User: What surface does this minibinder cover on its target, tubulin-specific chaperone A from Debaryomycetaceae?

Target: MGPSPLQIKVNALKRLIKEEKLSKQEVAEQEQHINQMKANNADEYELKKQIQVLEESQRMVPEVTKKVAEYRQALKEFLDSYKGDEDVTEAKELL

Starting binder: SEALKQEVKQKGKEARRIIYRIKGIVKEKQLPDGKEIEELLTAIMSIVLDLYDYSESDDPDILRGAIAILEGIIAFLEALEAFAKSQ

A model of the two together, with the target as the first chain:
């Protein structure tokens, strides 16, 4: 009734790839926002708050990138020994 | 409205940052409940990503609903973070 082991791995990897994309977009957007605040002489307290947000976002990126690589490798190993009858096309596309 | 869409995005980003902070605490402290916490955080992340997608909606009721749910998630995550830090 629930998802197969193959589907679990594919769904997990797809979610992680989405997380990675969003994390990178957040860093770029926050850097631009901070640059605009500096150009507009924003309040120093507000600027410090936004720099802390940027630093938190920057820490996310390497963590999620590492997880993407780990899950991609796990999927590859799963497929190398897979003998089931499910369509593996989507899984292979994620490699 | 664009203001509501921006709020959904900001709340989603905040939730993700807290999730990653908690994951770091769990790993660093090797908490005995770490596996259960990680599984919970994985489920919450899936919900947060789905809610973040609503930032593309033009329906303000959908946007306000997403914001309200994200606020509840953030409050829960902040409590979980405090718990993890206290261990």
């Amino acid at each position: 009734m629930g998802p197969s082991p193959l589907q679990i791995k594919v769904n997990a990897l797809k979610r992680l790839i989405k997380e990675e994309k969003l994390s990178k977009q957040e860093v770029a957007e926050q850097e631009q926002h901070i640059n605009q605040m500096k150009a507009n002489n924003a309040d120093e307290y507000e600027l410090k708050k936004q720099i802390q947000v940027l630093e938190e976002s920057q820490r996310m990126v390497p963590e999620v990138t590492k997880k993407v690589a780990e899950y991609r490798q796990a999927l590859k190993e799963f497929l190398d020994s897979y003998k089931g009858d499910e369509d593996v096309t989507e899984a292979k596309e994620l490699l | 409205s664009e203001a509501l869409k921006q709020e959904v995005k900001q709340k989603g980003k905040e939730a993700r940052r807290i999730i990653y902070r908690i994951k770091g605490i769990v790993k660093e402290k090797q908490l005995p409940d770490g596996k259960e916490i990680e599984e919970l955080l994985t489920a919450i992340m899936s919900i947060v990503l789905d809610l973040y997608d609503y930032s593309e909606s033009d329906d303000p009721d959908i946007l306000r609903g997403a914001i309200a749910i994200l606020e509840g998630i953030i409050a829960f995550l902040e409590a979980l973070e405090a718990f993890a830090k206290s261990q």

Expert: Two binder helices lie across a helical face rich in glutamates, with basic Arg15 and Lys18 at one end and nonpolar Leu22, Val53, Met60 and Val64 nearby. All structures and binding effects here are computed predictions, not laboratory measurements.

User: Should I expect the binder changes R17A/R21K/L49F to alter binding?

Expert: Yes, for the worse, by prediction. The binder's Arg17 and Arg21 start with salt bridges to target Glu26 and Glu56, while its Leu49 rests against Arg15 and Glu19. This candidate has no reliable pose, and no single change can be blamed.

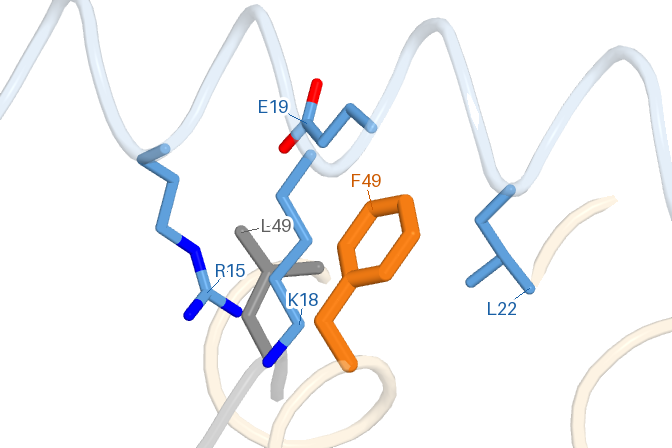
L49F beside target Arg15, Lys18, Glu19 and Leu22, with the old side chain gray, the new orange and target residues blue. Each close-up shows one of several predicted models, with close polar atoms joined by dashes; the discussion ignores those that don't recur across predictions.

User: How would you describe the impact of R16Y?

Expert: Negative, most likely. Tyrosine keeps the contact with target Leu22 and reaches Ser23, but loses arginine's salt bridge to Glu26. This acidic patch seems to prefer a positive charge.

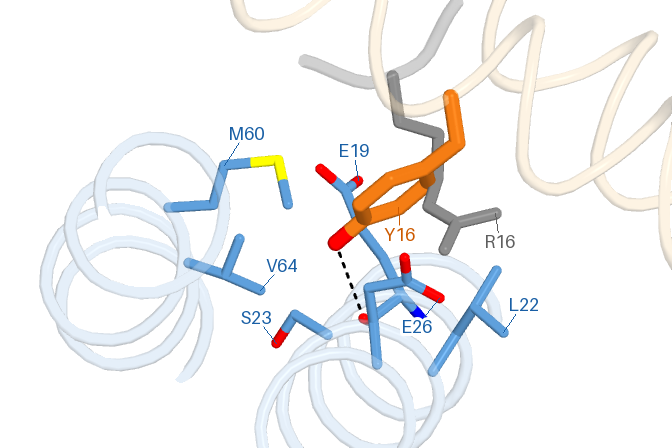
R16Y among target Glu19, Leu22, Ser23 and Glu26.

User: Characterise the effect of M45E.

Expert: Unfavourable: predicted binding suffers. Methionine, on the binder's second helix, lies against target Glu19. Glutamate puts a second negative charge there, probably causing repulsion.

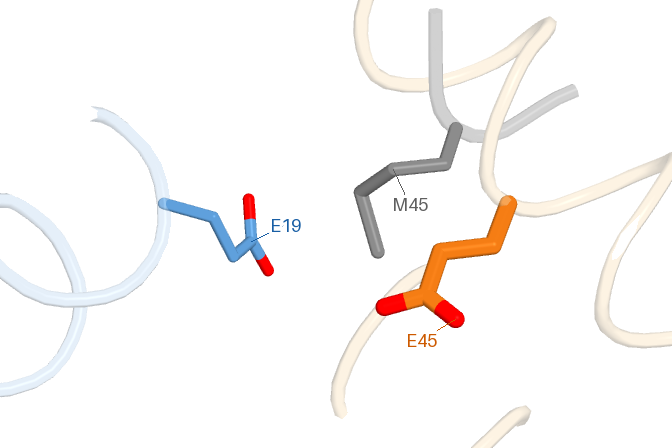
M45E beside target Glu19.

User: How does R17W fare against the incumbent?

Expert: It is predicted to fare worse. Arginine pairs with target Glu26 while its long stem lies against Val53 and Met60. Tryptophan only grazes Glu26 and Gln30, and the binder's Arg21 also loses its salt bridge, suggesting that the bulky ring unsettles its neighbours.

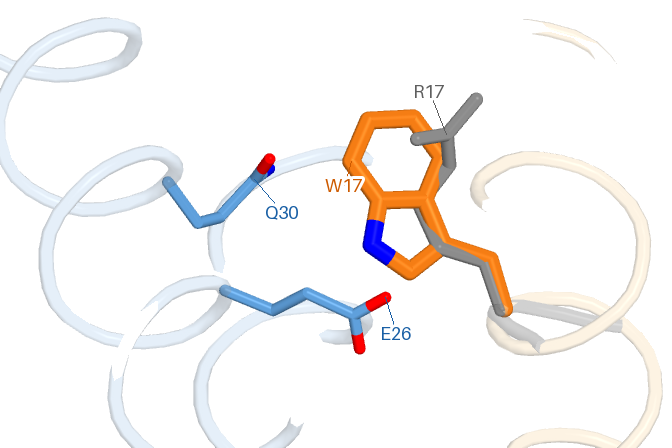
R17W near target Glu26 and Gln30, with the old binder laid onto the new pose.

User: Does M45Y/S46D/Y52I bind less well than the incumbent?

Expert: Yes, far less well in the prediction. The original second-helix residues meet target Glu19, Arg15 (faintly) and Leu22, respectively. With no dependable pose for the candidate, contacts cannot explain the drop.

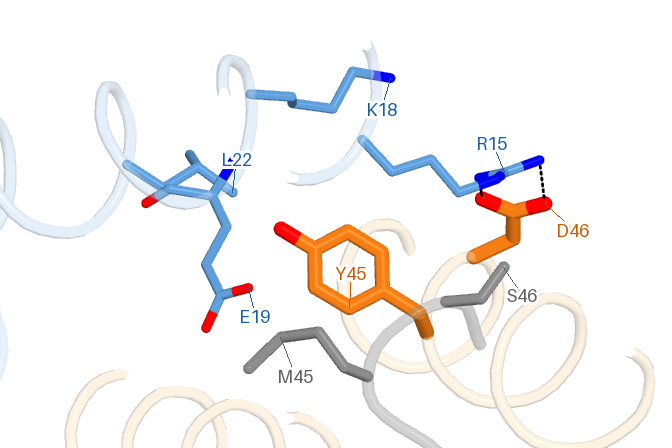
M45Y and S46D near target Arg15, Lys18, Glu19 and Leu22.

User: How should Y20K be ranked against the incumbent?

Expert: Below it in predicted binding. The binder's Tyr20, on the first helix, hydrogen-bonds to target Glu19 and covers Met60 and Val64. Lysine retains only Met60, so a positive charge does not help everywhere on this acidic face.

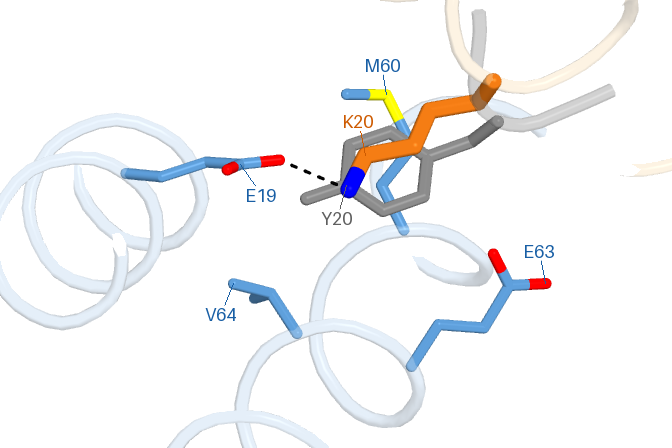
Y20K among target Glu19, Met60, Glu63 and Val64.

User: Should I expect Y20M to leave binding intact?

Expert: No, expect it to weaken. Methionine also keeps only target Met60, and the binder's Leu49 slips off Glu19. Being nonpolar seems insufficient here; a flexible chain may cover the patch less well than a flat ring.

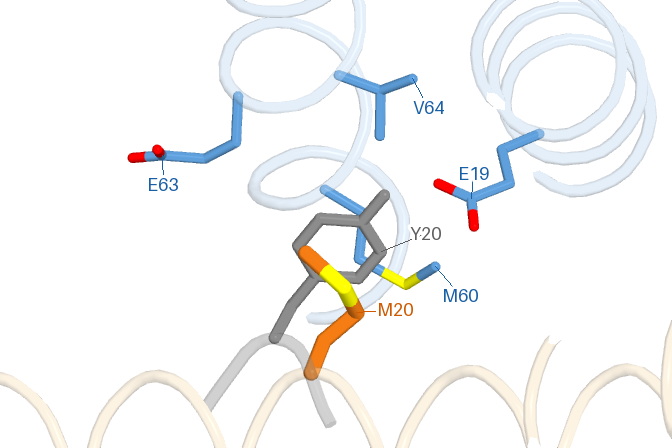
Y20M among target Glu19, Met60, Glu63 and Val64.

User: What is the impact of K13M?

Expert: Negligible, most likely. Methionine preserves lysine's packing against target Glu26 but gives up the salt bridge to Glu29. Either that bridge adds little, or new contacts from the binder's Arg16 to Glu19, Ser23 and Met60 compensate.

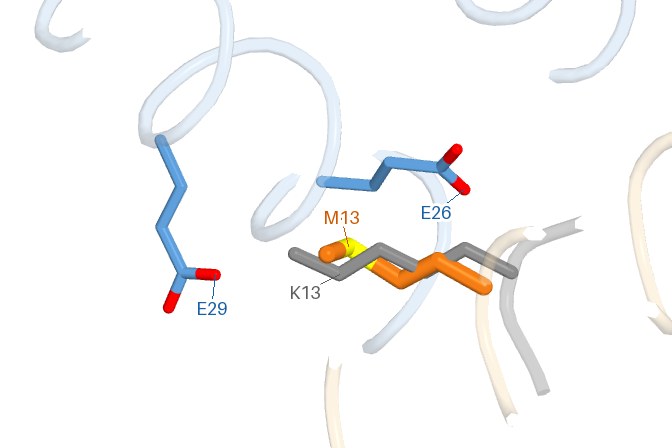
K13M beside target Glu26 and Glu29.

User: Characterise the effect of Y20F.

Expert: Favourable: predicted binding improves, making this the incumbent. Removing the hydroxyl costs the hydrogen bond to target Glu19, and the ring moves off Val64 to lie against Arg59, Met60 and Glu63. The binder's Leu49 shifts from Arg15 to Lys18. Given the lysine and methionine results, the ring appears to be what this position needs.

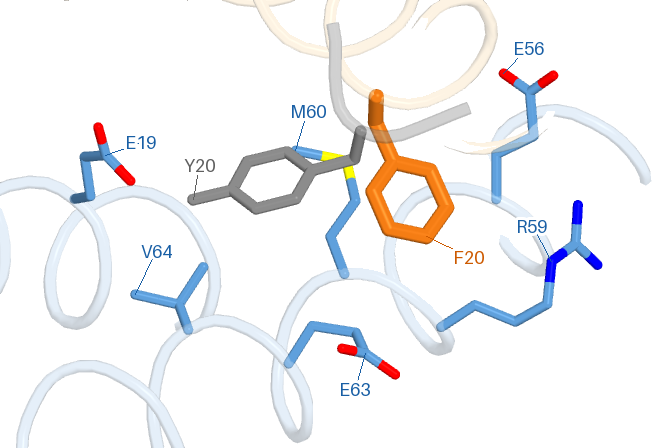
Y20F among target Glu19, Arg59, Met60, Glu63 and Val64.

User: How does K13Y fare on top of that?

Expert: Far better, by prediction, and it joins Y20F in the incumbent. Tyrosine lies across target Glu26 and Glu29, replacing the salt bridge to Glu29 with a hydrogen bond. Elsewhere, the binder's Tyr52 gains a hydrogen bond to Gln25, though its Arg16 loses the bridge to Glu26. A broad ring with a polar tip plausibly suits both the stems and the ends of these glutamates.

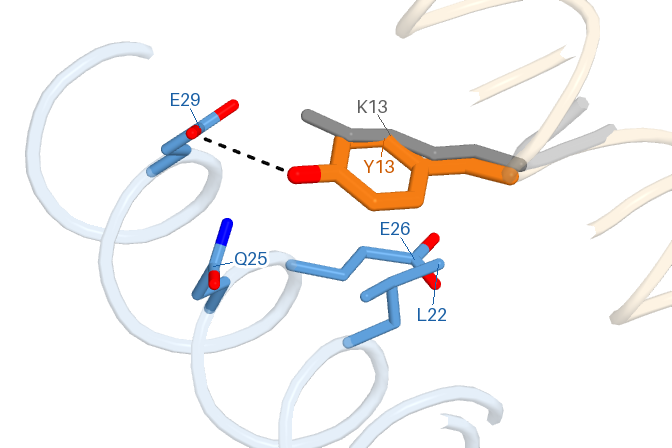
K13Y among target Leu22, Gln25, Glu26 and Glu29.

User: Does Q6L/K9Q/Y13F bind less well than the incumbent?

Expert: Yes, modelled binding is far weaker. Binder positions 6 and 9 lose their faint contact with target Glu29. Phe13 lies against Gln25 and Glu26 and cannot make tyrosine's hydrogen bond to Glu29. Losing hold of Glu29 may be the cause, but the three changes cannot be separated.

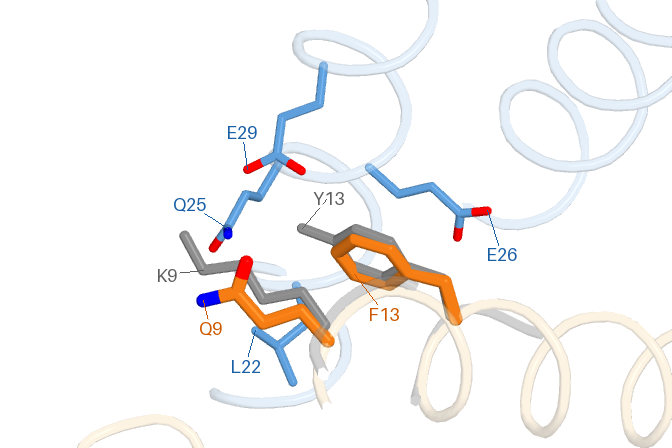
Y13F and K9Q near target Gln25, Glu26 and Glu29.

User: Where does Y13K/F20L/Y52N rank?

Expert: Far below the incumbent in predicted binding. It removes three binder rings, which cover target Glu26 and Glu29, the Met60 patch, and Leu22. No trustworthy pose emerges. Reverting to Lys13 undoes an earlier gain, but each change's share is unknown.

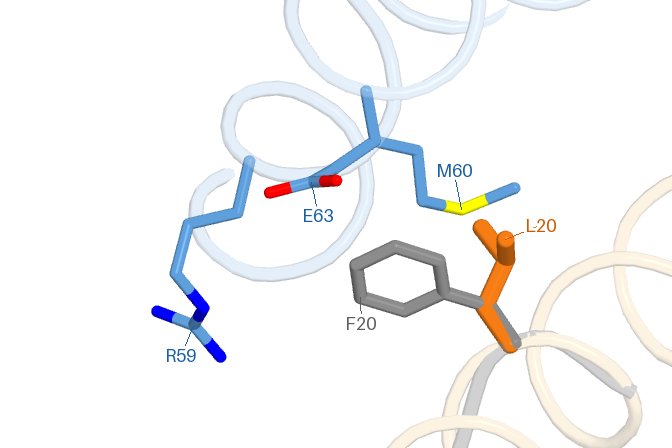
F20L near target Arg59, Met60 and Glu63, with the variant laid onto the earlier design's pose.

User: Should I expect G12V/K23R/S46D to alter binding?

Expert: Yes, for the better, by prediction, and all three enter the incumbent. Binder positions 12 and 23, previously without steady contacts, now brush target Leu22 and Glu19. Asp46 turns serine's faint contact with Arg15 into a salt bridge, and the binder's Phe20 trades Arg59 for Val64. The new charge pair is a tempting explanation, but it is not isolated, and S46D also appears in the much poorer M45Y/S46D/Y52I.

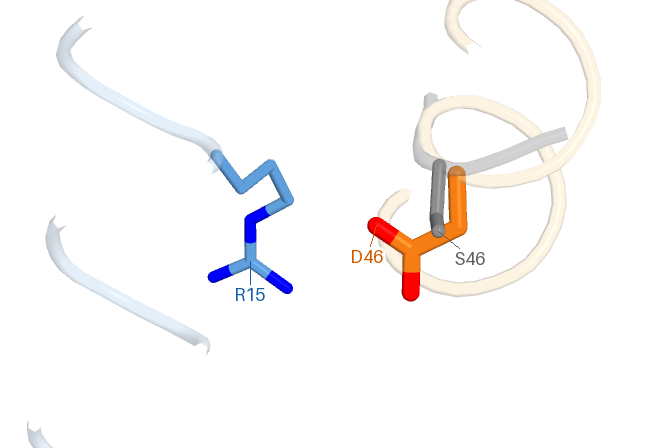
S46D beside target Arg15.

User: How would you describe the impact of R16N?

Expert: Negative, most likely. In the incumbent, Arg16 engages target Glu19 through both a salt bridge and a backbone hydrogen bond, touches Met60 and hydrogen-bonds to Ser23. Asparagine keeps only the Ser23 bond and picks up Leu22. As with tyrosine, losing the long, charged side chain seems costly.

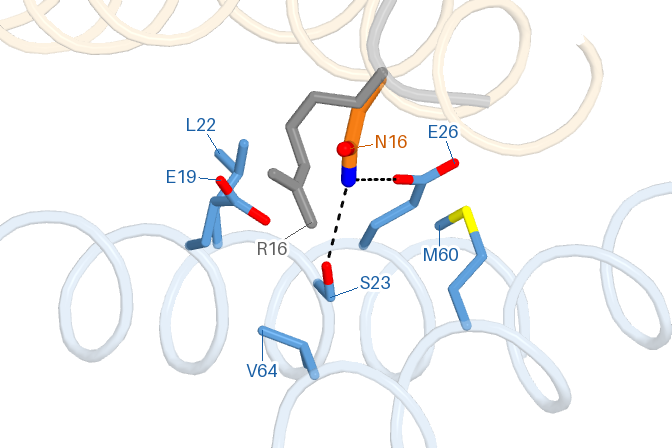
R16N among target Glu19, Leu22, Ser23 and Met60.

User: Characterise the effect of L49F alone.

Expert: Unfavourable: computed binding suffers. Leucine nestles against target Arg15, Lys18 and Glu19, with a backbone hydrogen bond to Lys18. Phenylalanine reaches Leu22 but loses Arg15 and that bond, suggesting that the larger ring fits less well.

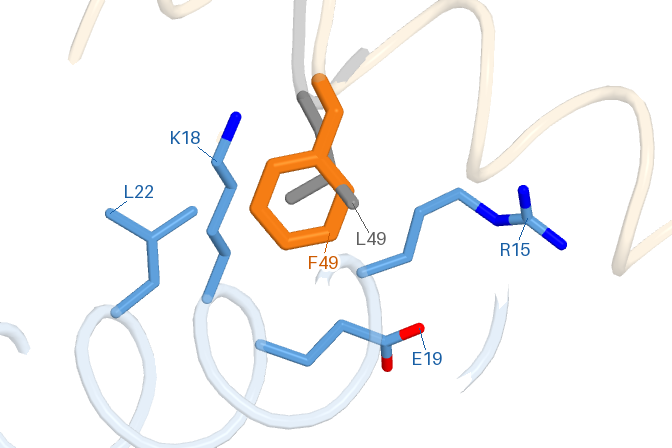
L49F among target Arg15, Lys18, Glu19 and Leu22.

User: How does F20A/R21F/D46P fare?

Expert: Far worse, by prediction. It removes the ring over target Met60 and the charges that pair with Glu56 and Arg15, and proline could disturb the second helix. Without a credible pose, these remain possible causes only.

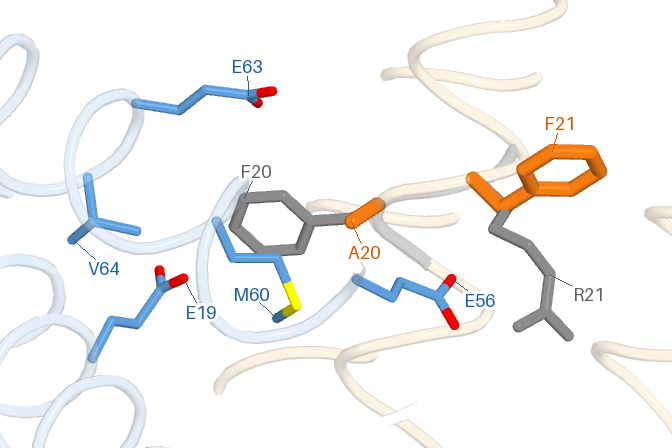
F20A and R21F near target Glu56, Met60, Glu63 and Val64, with the variant laid onto the earlier design's pose.

User: Does D53E bind less well than the incumbent?

Expert: No, predicted binding is about the same, and the incumbent stays. Both acids form a salt bridge with target Lys18, so the extra length seems tolerated. The binder's Asp46 gains packing against Arg15, while its Leu49 loses the backbone hydrogen bond.

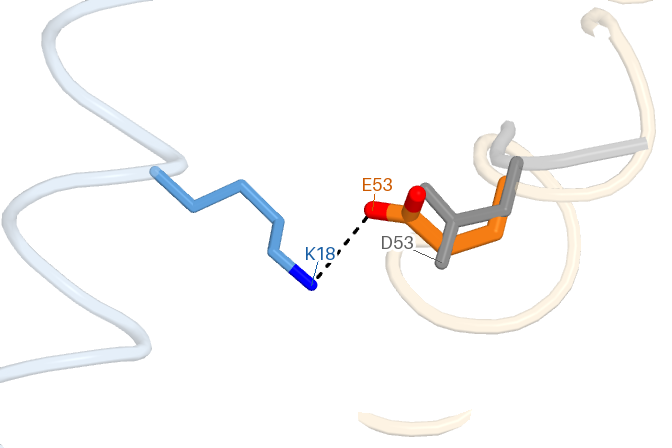
D53E beside target Lys18.

User: Which design is best overall?

Expert: The one carrying G12V/K13Y/Y20F/K23R/S46D. It is predicted to bind far better than the start, with a confidently modelled interface.

Final binder: SEALKQEVKQKVYEARRIIFRIRGIVKEKQLPDGKEIEELLTAIMDIVLDLYDYSESDDPDILRGAIAILEGIIAFLEALEAFAKSQ

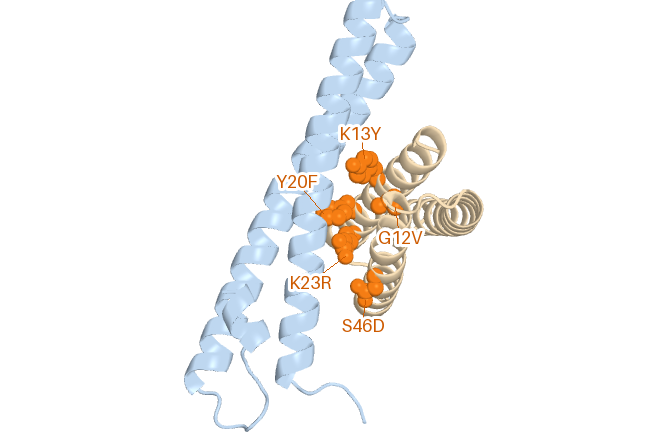
The whole final complex, with the target pale blue, the binder pale orange and side chains that differ from the start as orange spheres.

User: What does this target want from a binder?

Expert: The predictions favour two rings on the binder's first helix: Tyr13 across target Glu26 and Glu29, and Phe20 over Met60, Glu63 and Val64. They also favour keeping Arg16 and Arg17, which pair with target Glu19 and Glu26 while their stems add packing. The binder's Lys9 and Arg21 bridge to Glu29 and Glu56, though neither is changed alone.

On the second helix, the favoured design offers acids to the target's basic end: Asp46 for Arg15, and aspartate or glutamate at 53 for Lys18. Binder Met45 and Leu49 rest against Glu19, and Tyr52 covers Leu22 and hydrogen-bonds to Gln25.

The predictions argue against an acid at binder position 45, lysine or methionine at 20, tyrosine or asparagine at 16, tryptophan at 17 and phenylalanine at 49.